# Shaping a minibinder against a winged helix-turn-helix regulator

The target is a winged helix-turn-helix transcriptional regulator from Wenzhouxiangella sp. XN201, possibly a single domain of it.

Target sequence: MASVSTLATNGPVDKPEPREMARHAEQASGFLKLMANPHRLMILCHLLDNELSVSGLNSHLPLSQSALSQHLAVLRNAGLVQTRREQQTVFYSLASDQVSAIMSVLYQEFCQP

The starting binder has 63 residues and three helices: SEEEFERILEALALALAYYRAEKERGEASKEDLEKYLRKGVKAAREAKNGSPEEIFKIFFKKV

Co-folded model of the target and the binder:
Amino acid sequence: MASVSTLATNGPVDKPEPREMARHAEQASGFLKLMANPHRLMILCHLLDNELSVSGLNSHLPLSQSALSQHLAVLRNAGLVQTRREQQTVFYSLASDQVSAIMSVLYQEFCQP
Amino acid sequence: SEEEFERILEALALALAYYRAEKERGEASKEDLEKYLRKGVKAAREAKNGSPEEIFKIFFKKV
């Protein structure tokens, strides 16, 4: 029988939490799939340490506004970006510190000019 | 390369999952997240075949 309920001593040398890892791994895999799109990756890179409206993002990206809006909807529904409304303008930003940390590492590896 | 990018994304997903599990146990803080992510990148680059199992094995030796 598999050691599904393994204690904190699962693994060779550390104390992984296999049940907790499995739950979080599924969620993290979802982020992986969504970030593997070039346009969505570029959107996320522009939101690193930043907050931009749709028009602000569109000025940086070779996308129609409708294509950009579709990508933003995918990202928001997946919990990668969040919105804040100021008057009649909607601003997008990375949804959490965890997303920001991931994008910071990816930016250093792939997004630098 | 696209293949390297996918490996790194998978390693970052693993590192994030590890961070979240450790955070729930009270064993990690926000400062640890970047360290785990960078160890994930190293694991992805060290993996010869880039399989999830190989990356997983290498990553856990680093944490």

The site runs from a target loop around K15 and P16, along the helical surface from E20 to L41, and across to the stretch from Q98 to F110. Binder helix 1 provides most of the contacts, helix 2 lies against the Q98 stretch, and helix 3 reaches P16 and M21.

Nothing here is measured: the structures are predicted, and every effect on binding is a judgment computed from the modelled interface. Each candidate is a set of binder swaps made on the incumbent, the best design so far.

## Helix 1 and the surface around target H24

The first candidate is L14M/R20Y/E24R. L14 grazes target M21, R20 rests on target H24 and hydrogen-bonds to Q98, and E24 pairs with target R23 and H24 while sitting near the like-charged E20. Computed binding goes down sharply. The complex cannot be placed with confidence, so there are no new contacts to read. Arginine facing target R23 is one plausible problem.

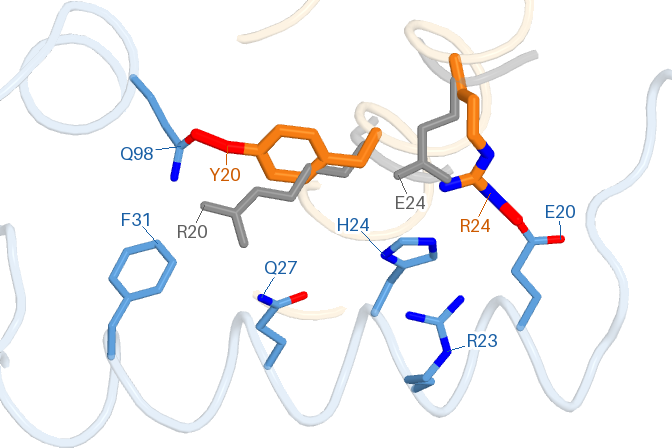
R20Y and E24R near target E20, R23, H24 and Q98, with old side chains gray, new ones orange and target residues blue. Each close-up shows one of several predicted models, with close polar atoms joined by dashes; the text follows the consensus of the predictions, so the two can differ.

A13F/E24N changes an alanine resting on target A28 and removes the glutamate's salt bridge partner for target R23. Computed binding goes down. F13 reaches target F31, M35 and I102 as well, but N24 holds nothing steadily and binder R20 loses its bond to Q98. The ring may displace its neighbours, or the missing polar links may outweigh it.

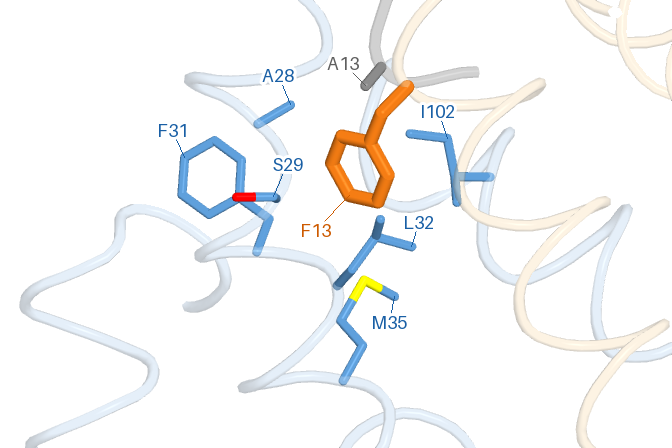
A13F among target A28, F31, M35 and I102.

In E10H/Y18D, E10 has no steady partner and Y18 lies against target M21. Computed binding drops. Neither new residue engages the target, and binder Y19 leaves Q98. A short acid is probably poor cover for methionine.

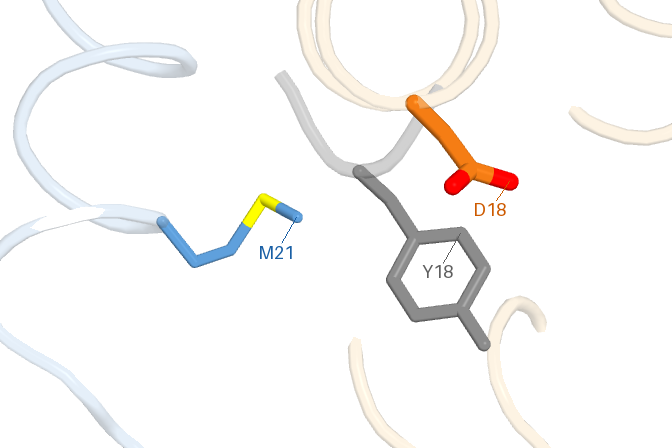
Y18D beside target M21.

R20W/F60M replaces the arginine touching target H24 and Q98, and the helix 3 ring on target P16 and M21. Computed binding goes up, and this becomes the incumbent. W20 spreads over target H24, Q27 and A28 and still hydrogen-bonds to Q98, while M60 packs against target K15 and makes a backbone hydrogen bond with it. Tryptophan offers both a broad face and an NH donor, which may suit this partly polar patch, though either swap could be responsible.

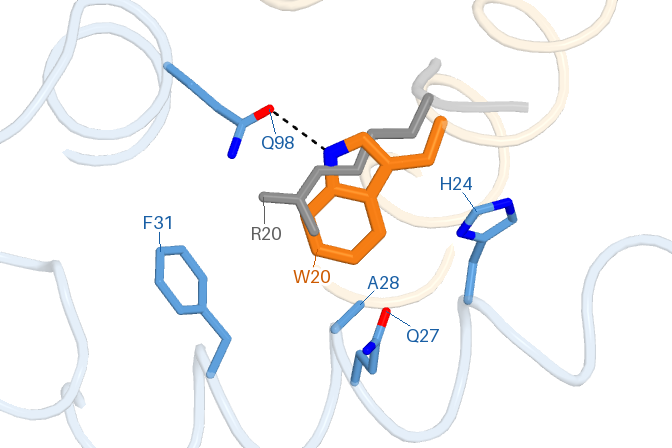
R20W with target H24, Q27, A28 and Q98.

## Along the face of helix 1

Next comes F5E/A13L/Y18F. F5 sits among target A36, L41 and F110, A13 touches target A28, and Y18 covers target P16 and M21. Computed binding goes down. E5 keeps only F110, L13 shifts to target S29 and L32, and F18 preserves the tyrosine's contacts. A charge in a hydrophobic cluster is a likely cost, and bulk at 13 again coincides with binder L16 leaving target F31.

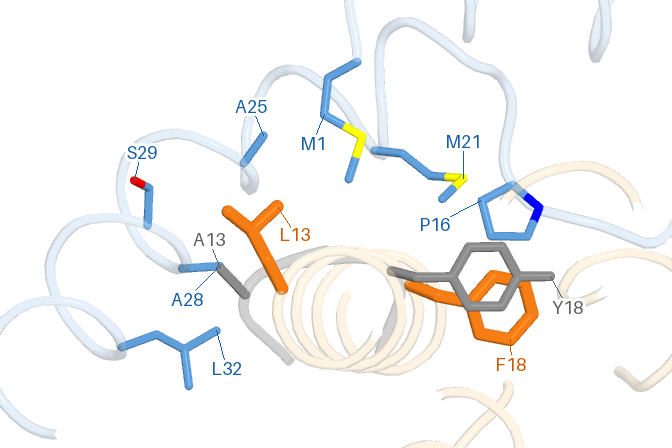
A13L and Y18F with target P16, M21, A28, S29 and L32.

Y18L/W20F alters the ring over target P16 and M21 and the one spanning target H24, Q27, A28 and Q98. The fall in computed binding is large. L18 keeps both partners, but F20 retains only H24. Phenylalanine's smaller face and lack of a donor may explain much of the loss.

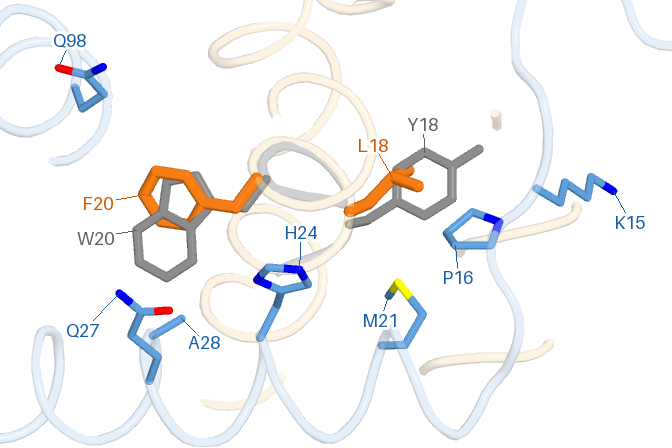
W20F and Y18L with target P16, M21, H24, Q27 and Q98.

L9V/A21R/R45Y changes residues that touch target A36, P16 and E109 respectively, the last through a salt bridge. Computed binding decreases. V9 moves to target L32, and Y45 makes only a hydrogen bond to E109. R21 gains a salt bridge to target E20, but binder E22 and R25 leave P16, suggesting that it crowds the loop.

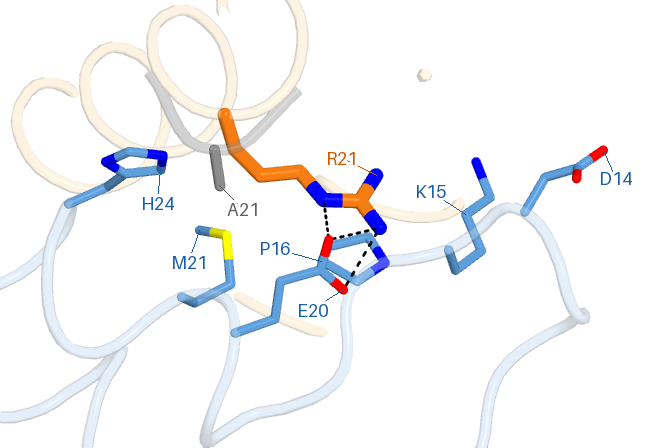
A21R near target P16, E20 and M21.

A21F/M60W enlarges the alanine on target P16 and the methionine on target K15. Computed binding goes down. F21 adds target E20 and H24, while W60 touches K15 and P16 without the backbone hydrogen bond. Binder E22 and R25 again lose P16, consistent with limited room here.

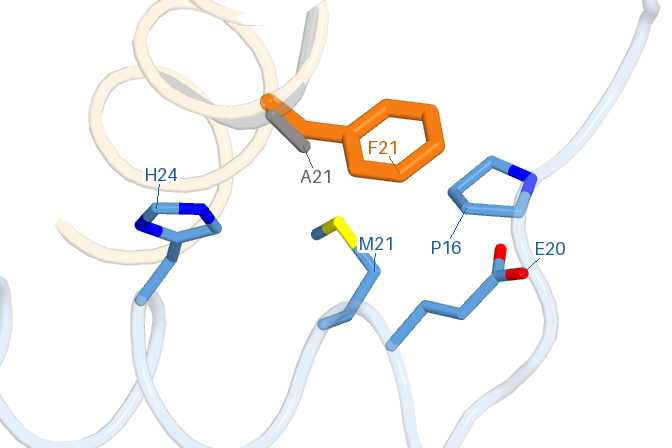
A21F against target P16, E20 and H24.

L9I/E10D/R45K makes conservative changes to the leucine on target A36, an unpartnered glutamate, and the arginine paired with target E109. Computed binding goes up, and all three swaps are carried forward. I9 touches both target L32 and A36, and binder L12 and A13 also settle onto L32. D10 stays free and K45 keeps the salt bridge. Closer packing around L32 seems the best explanation, although no swap is tested alone.

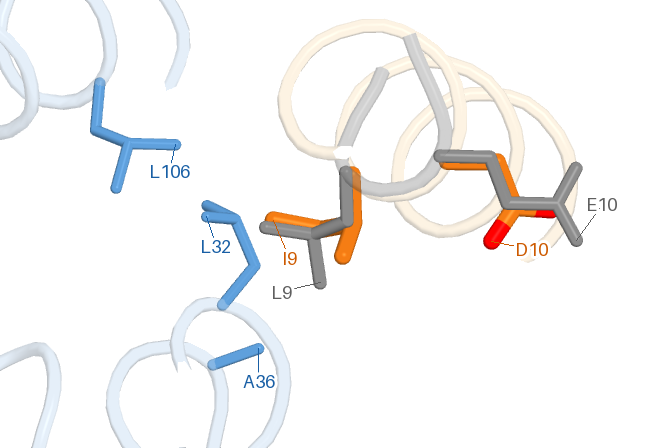
L9I and E10D with target L32, A36 and L106.

## Around target M21 and the P16 loop

I8V/F56Y changes the residues against target F110 and M21 respectively. Computed binding holds about level, and the incumbent stays. V8 still reaches F110, while Y56 only brushes M21, so these positions seem to allow modest changes.

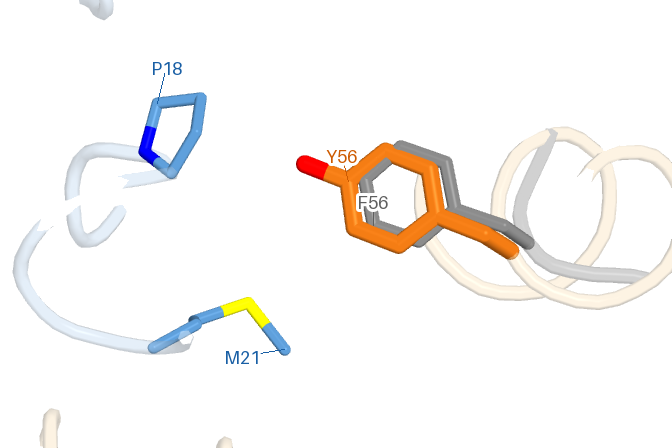
F56Y near target P18 and M21.

In A13T/L14I/K35R, A13 touches target A28, S29 and L32, L14 touches target M21, and K35 has no steady partner. Computed binding is essentially unchanged, so the swaps are dropped. T13 keeps A28 and S29, I14 grazes M21, and R35 stays free. Threonine may be small enough to fit at 13.

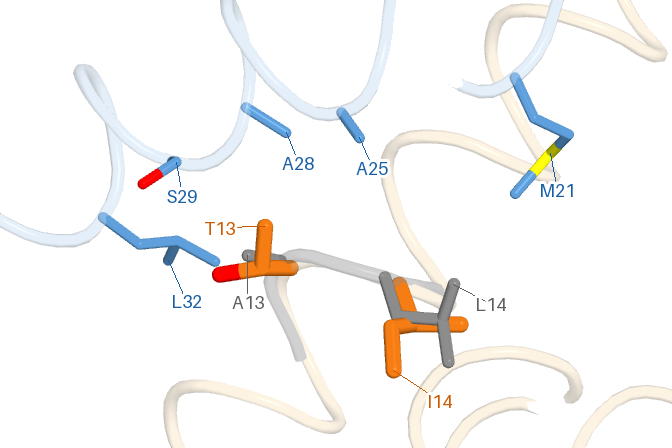
A13T and L14I with target M21, A28, S29 and L32.

E22M/E34L replaces one glutamate on target P16 and another skimming target S104 and V105. Computed binding stays about the same, as does the incumbent. M22 keeps P16 and L34 finds target A101, but binder R38 loses target V105 and Q108. Gains and losses may cancel.

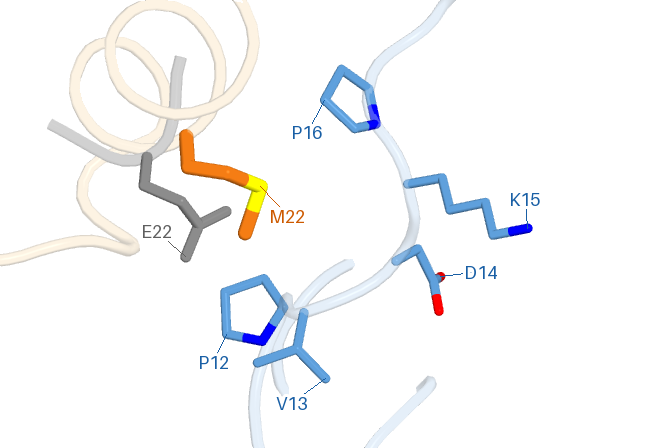
E22M beside the target loop from P12 to P16.

## The hydrophobic surface around target L32 and F110

L12Y/E22M/E24D changes the leucine on target L32 and L106, the glutamate on target P16, and the glutamate paired with target R23 and H24. Computed binding goes down steeply. Y12 adds target I102 and V105 and hydrogen-bonds to the target backbone, yet binder A13 loses target S29 and L32. M22 was tolerated before and D24 keeps its polar links, so the tyrosine may be wedging helix 1 away despite its extra contacts.

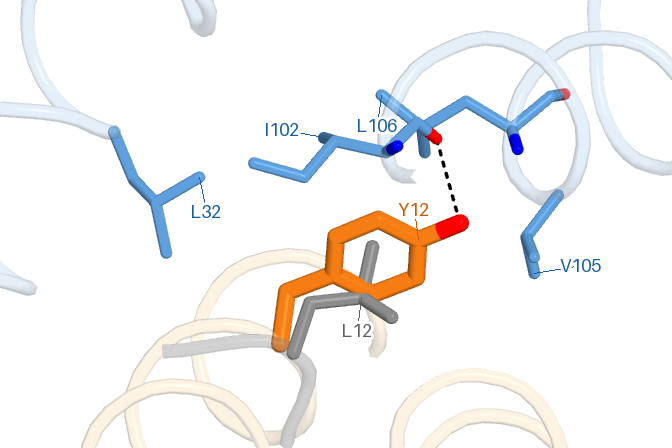
L12Y among target L32, I102, V105 and L106.

I9L/K45R restores the starting residues where I9 packs against target L32 and A36 and K45 pairs with target E109. Computed binding falls. R45 keeps the salt bridge, but L9 only skims its partners and binder A13 loses L32. This points toward isoleucine's shape, and suggests D10 alone does not explain the earlier gain.

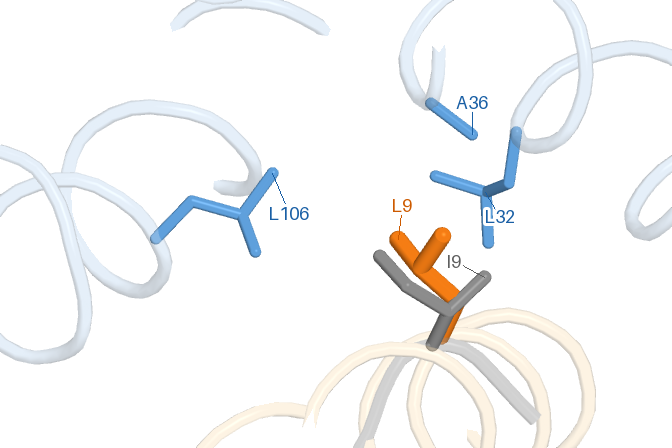
I9L near target L32, A36 and L106.

In I8L/L33A/R38K, I8 touches target F110, L33 covers target Q98 and A101, and R38 rests on target V105 and hydrogen-bonds to Q108. Computed binding drops a long way. L8 keeps F110, but A33 and K38 barely reach the target, and binder L37 loses V105. The shorter side chains probably loosen helix 2.

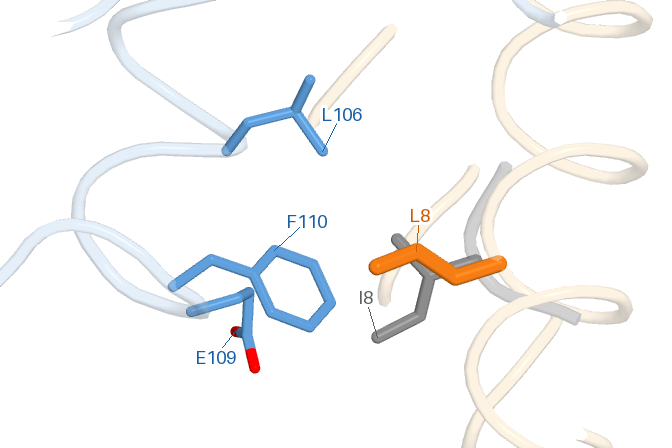
I8L beside target L106, E109 and F110.

## The borders at target E109 and P16

A21L/K45E changes the alanine on target P16 and E20 and reverses the charge paired with target E109. Computed binding goes down. E45 now faces a like charge, a probable penalty. L21 adds target M21 and H24, but binder E22 loses P16, as with the other large residues at 21.

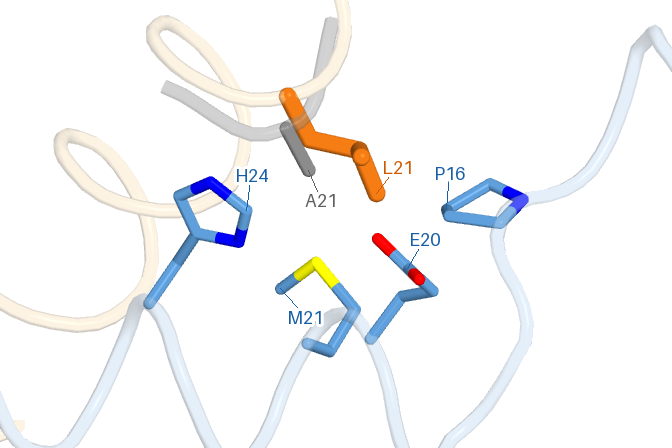
A21L among target P16, E20, M21 and H24.

F5L/L37M replaces the ring on target A36, L41 and F110 and the leucine on target A101, I102 and V105. Computed binding declines. L5 keeps the same partners, M37 loses A101, and binder L12 leaves target L32. Leucine may fill the cluster less fully than phenylalanine, but the contacts do not settle the cause.

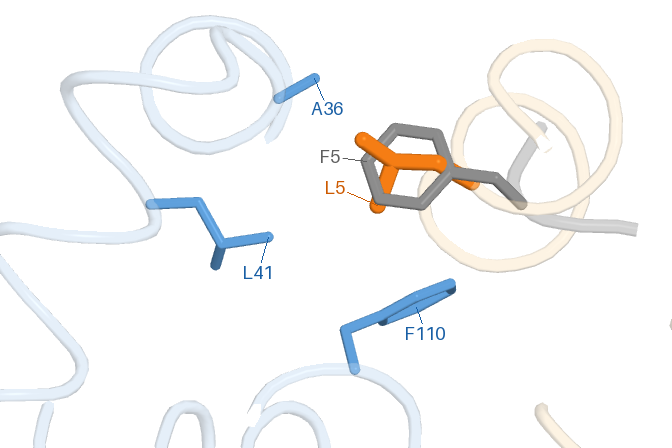
F5L with target A36, L41 and F110.

I9L/V41I changes the isoleucine on target L32 and A36 and the valine against target E109. Computed binding goes down. I41 adds target V105, but L9 again makes only glancing contact and binder A13 again loses L32. The repeated pattern strengthens the case for isoleucine at 9.

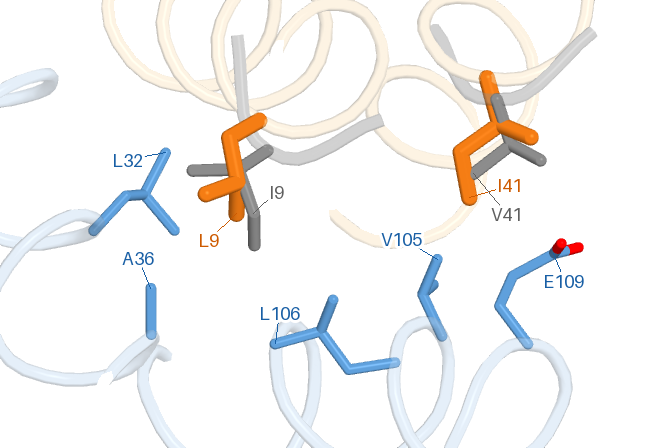
I9L and V41I with target L32, A36, V105 and E109.

In R25D/V63A, R25 lies along target K15, P16 and E20, and V63 just brushes K15. The result is a large drop in computed binding. Neither replacement holds a contact, binder Y18 and E22 lose P16, and binder E24 loses its salt bridge to target R23. A short acid probably cannot span this loop and may repel target E20.

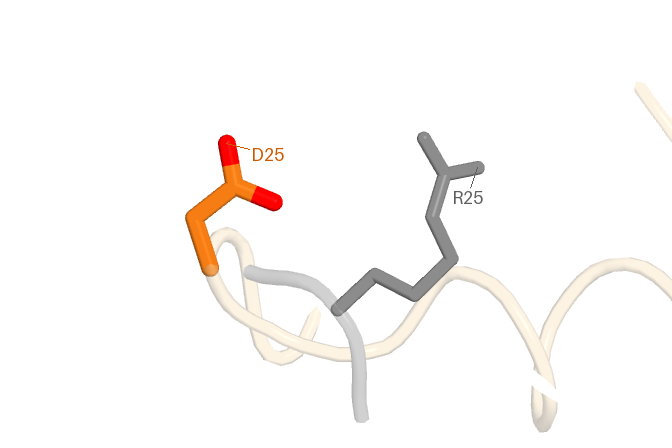
R25D with the old binder laid onto the new pose, and no target residue close enough to draw.

## What this target wants

The best design carries L9I/E10D/R20W/R45K/F60M. Its computed binding is far above that of the start, and its interface is predicted with confidence.

Final sequence: SEEEFERIIDALALALAYYWAEKERGEASKEDLEKYLRKGVKAAKEAKNGSPEEIFKIFMKKV

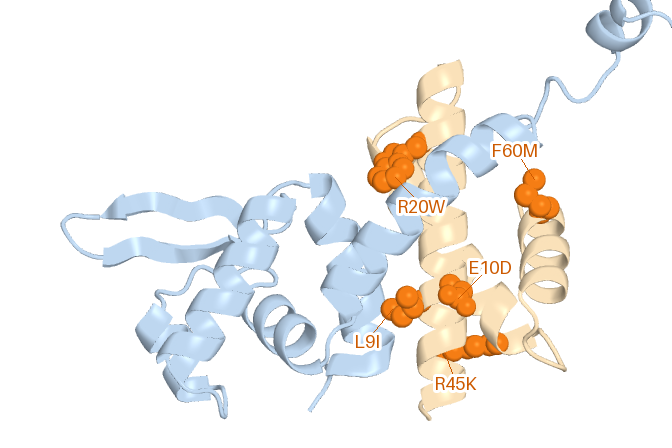
The final complex, with the target pale blue, the binder pale orange and side chains that differ from the start as orange spheres.

The predictions favor a closely fitting hydrophobic face on helix 1: F5 against target A36, L41 and F110, isoleucine at 9 and leucine at 12 around target L32, and small residues at 13 and 21. Further along, they favor an aromatic at 18 over target P16 and M21, tryptophan at 20 to cover target H24 and bond to Q98, an acid at 24 for target R23, and a long basic side chain at 25 beside the loop.

On helix 2, the preferred pattern is leucines at 33 and 37, arginine at 38 for target Q108, and a positive charge at 45 for target E109. On helix 3, M60 supports the contact with target K15.

The predictions disfavor bulky replacements at 12, 13 and 21, acids at 5, 18, 25 and 45, and shortening the helix 2 anchors. These preferences are inferred from swaps made in groups, but one pattern recurs: a side chain that gains contacts while its neighbours lose theirs seldom improves computed binding.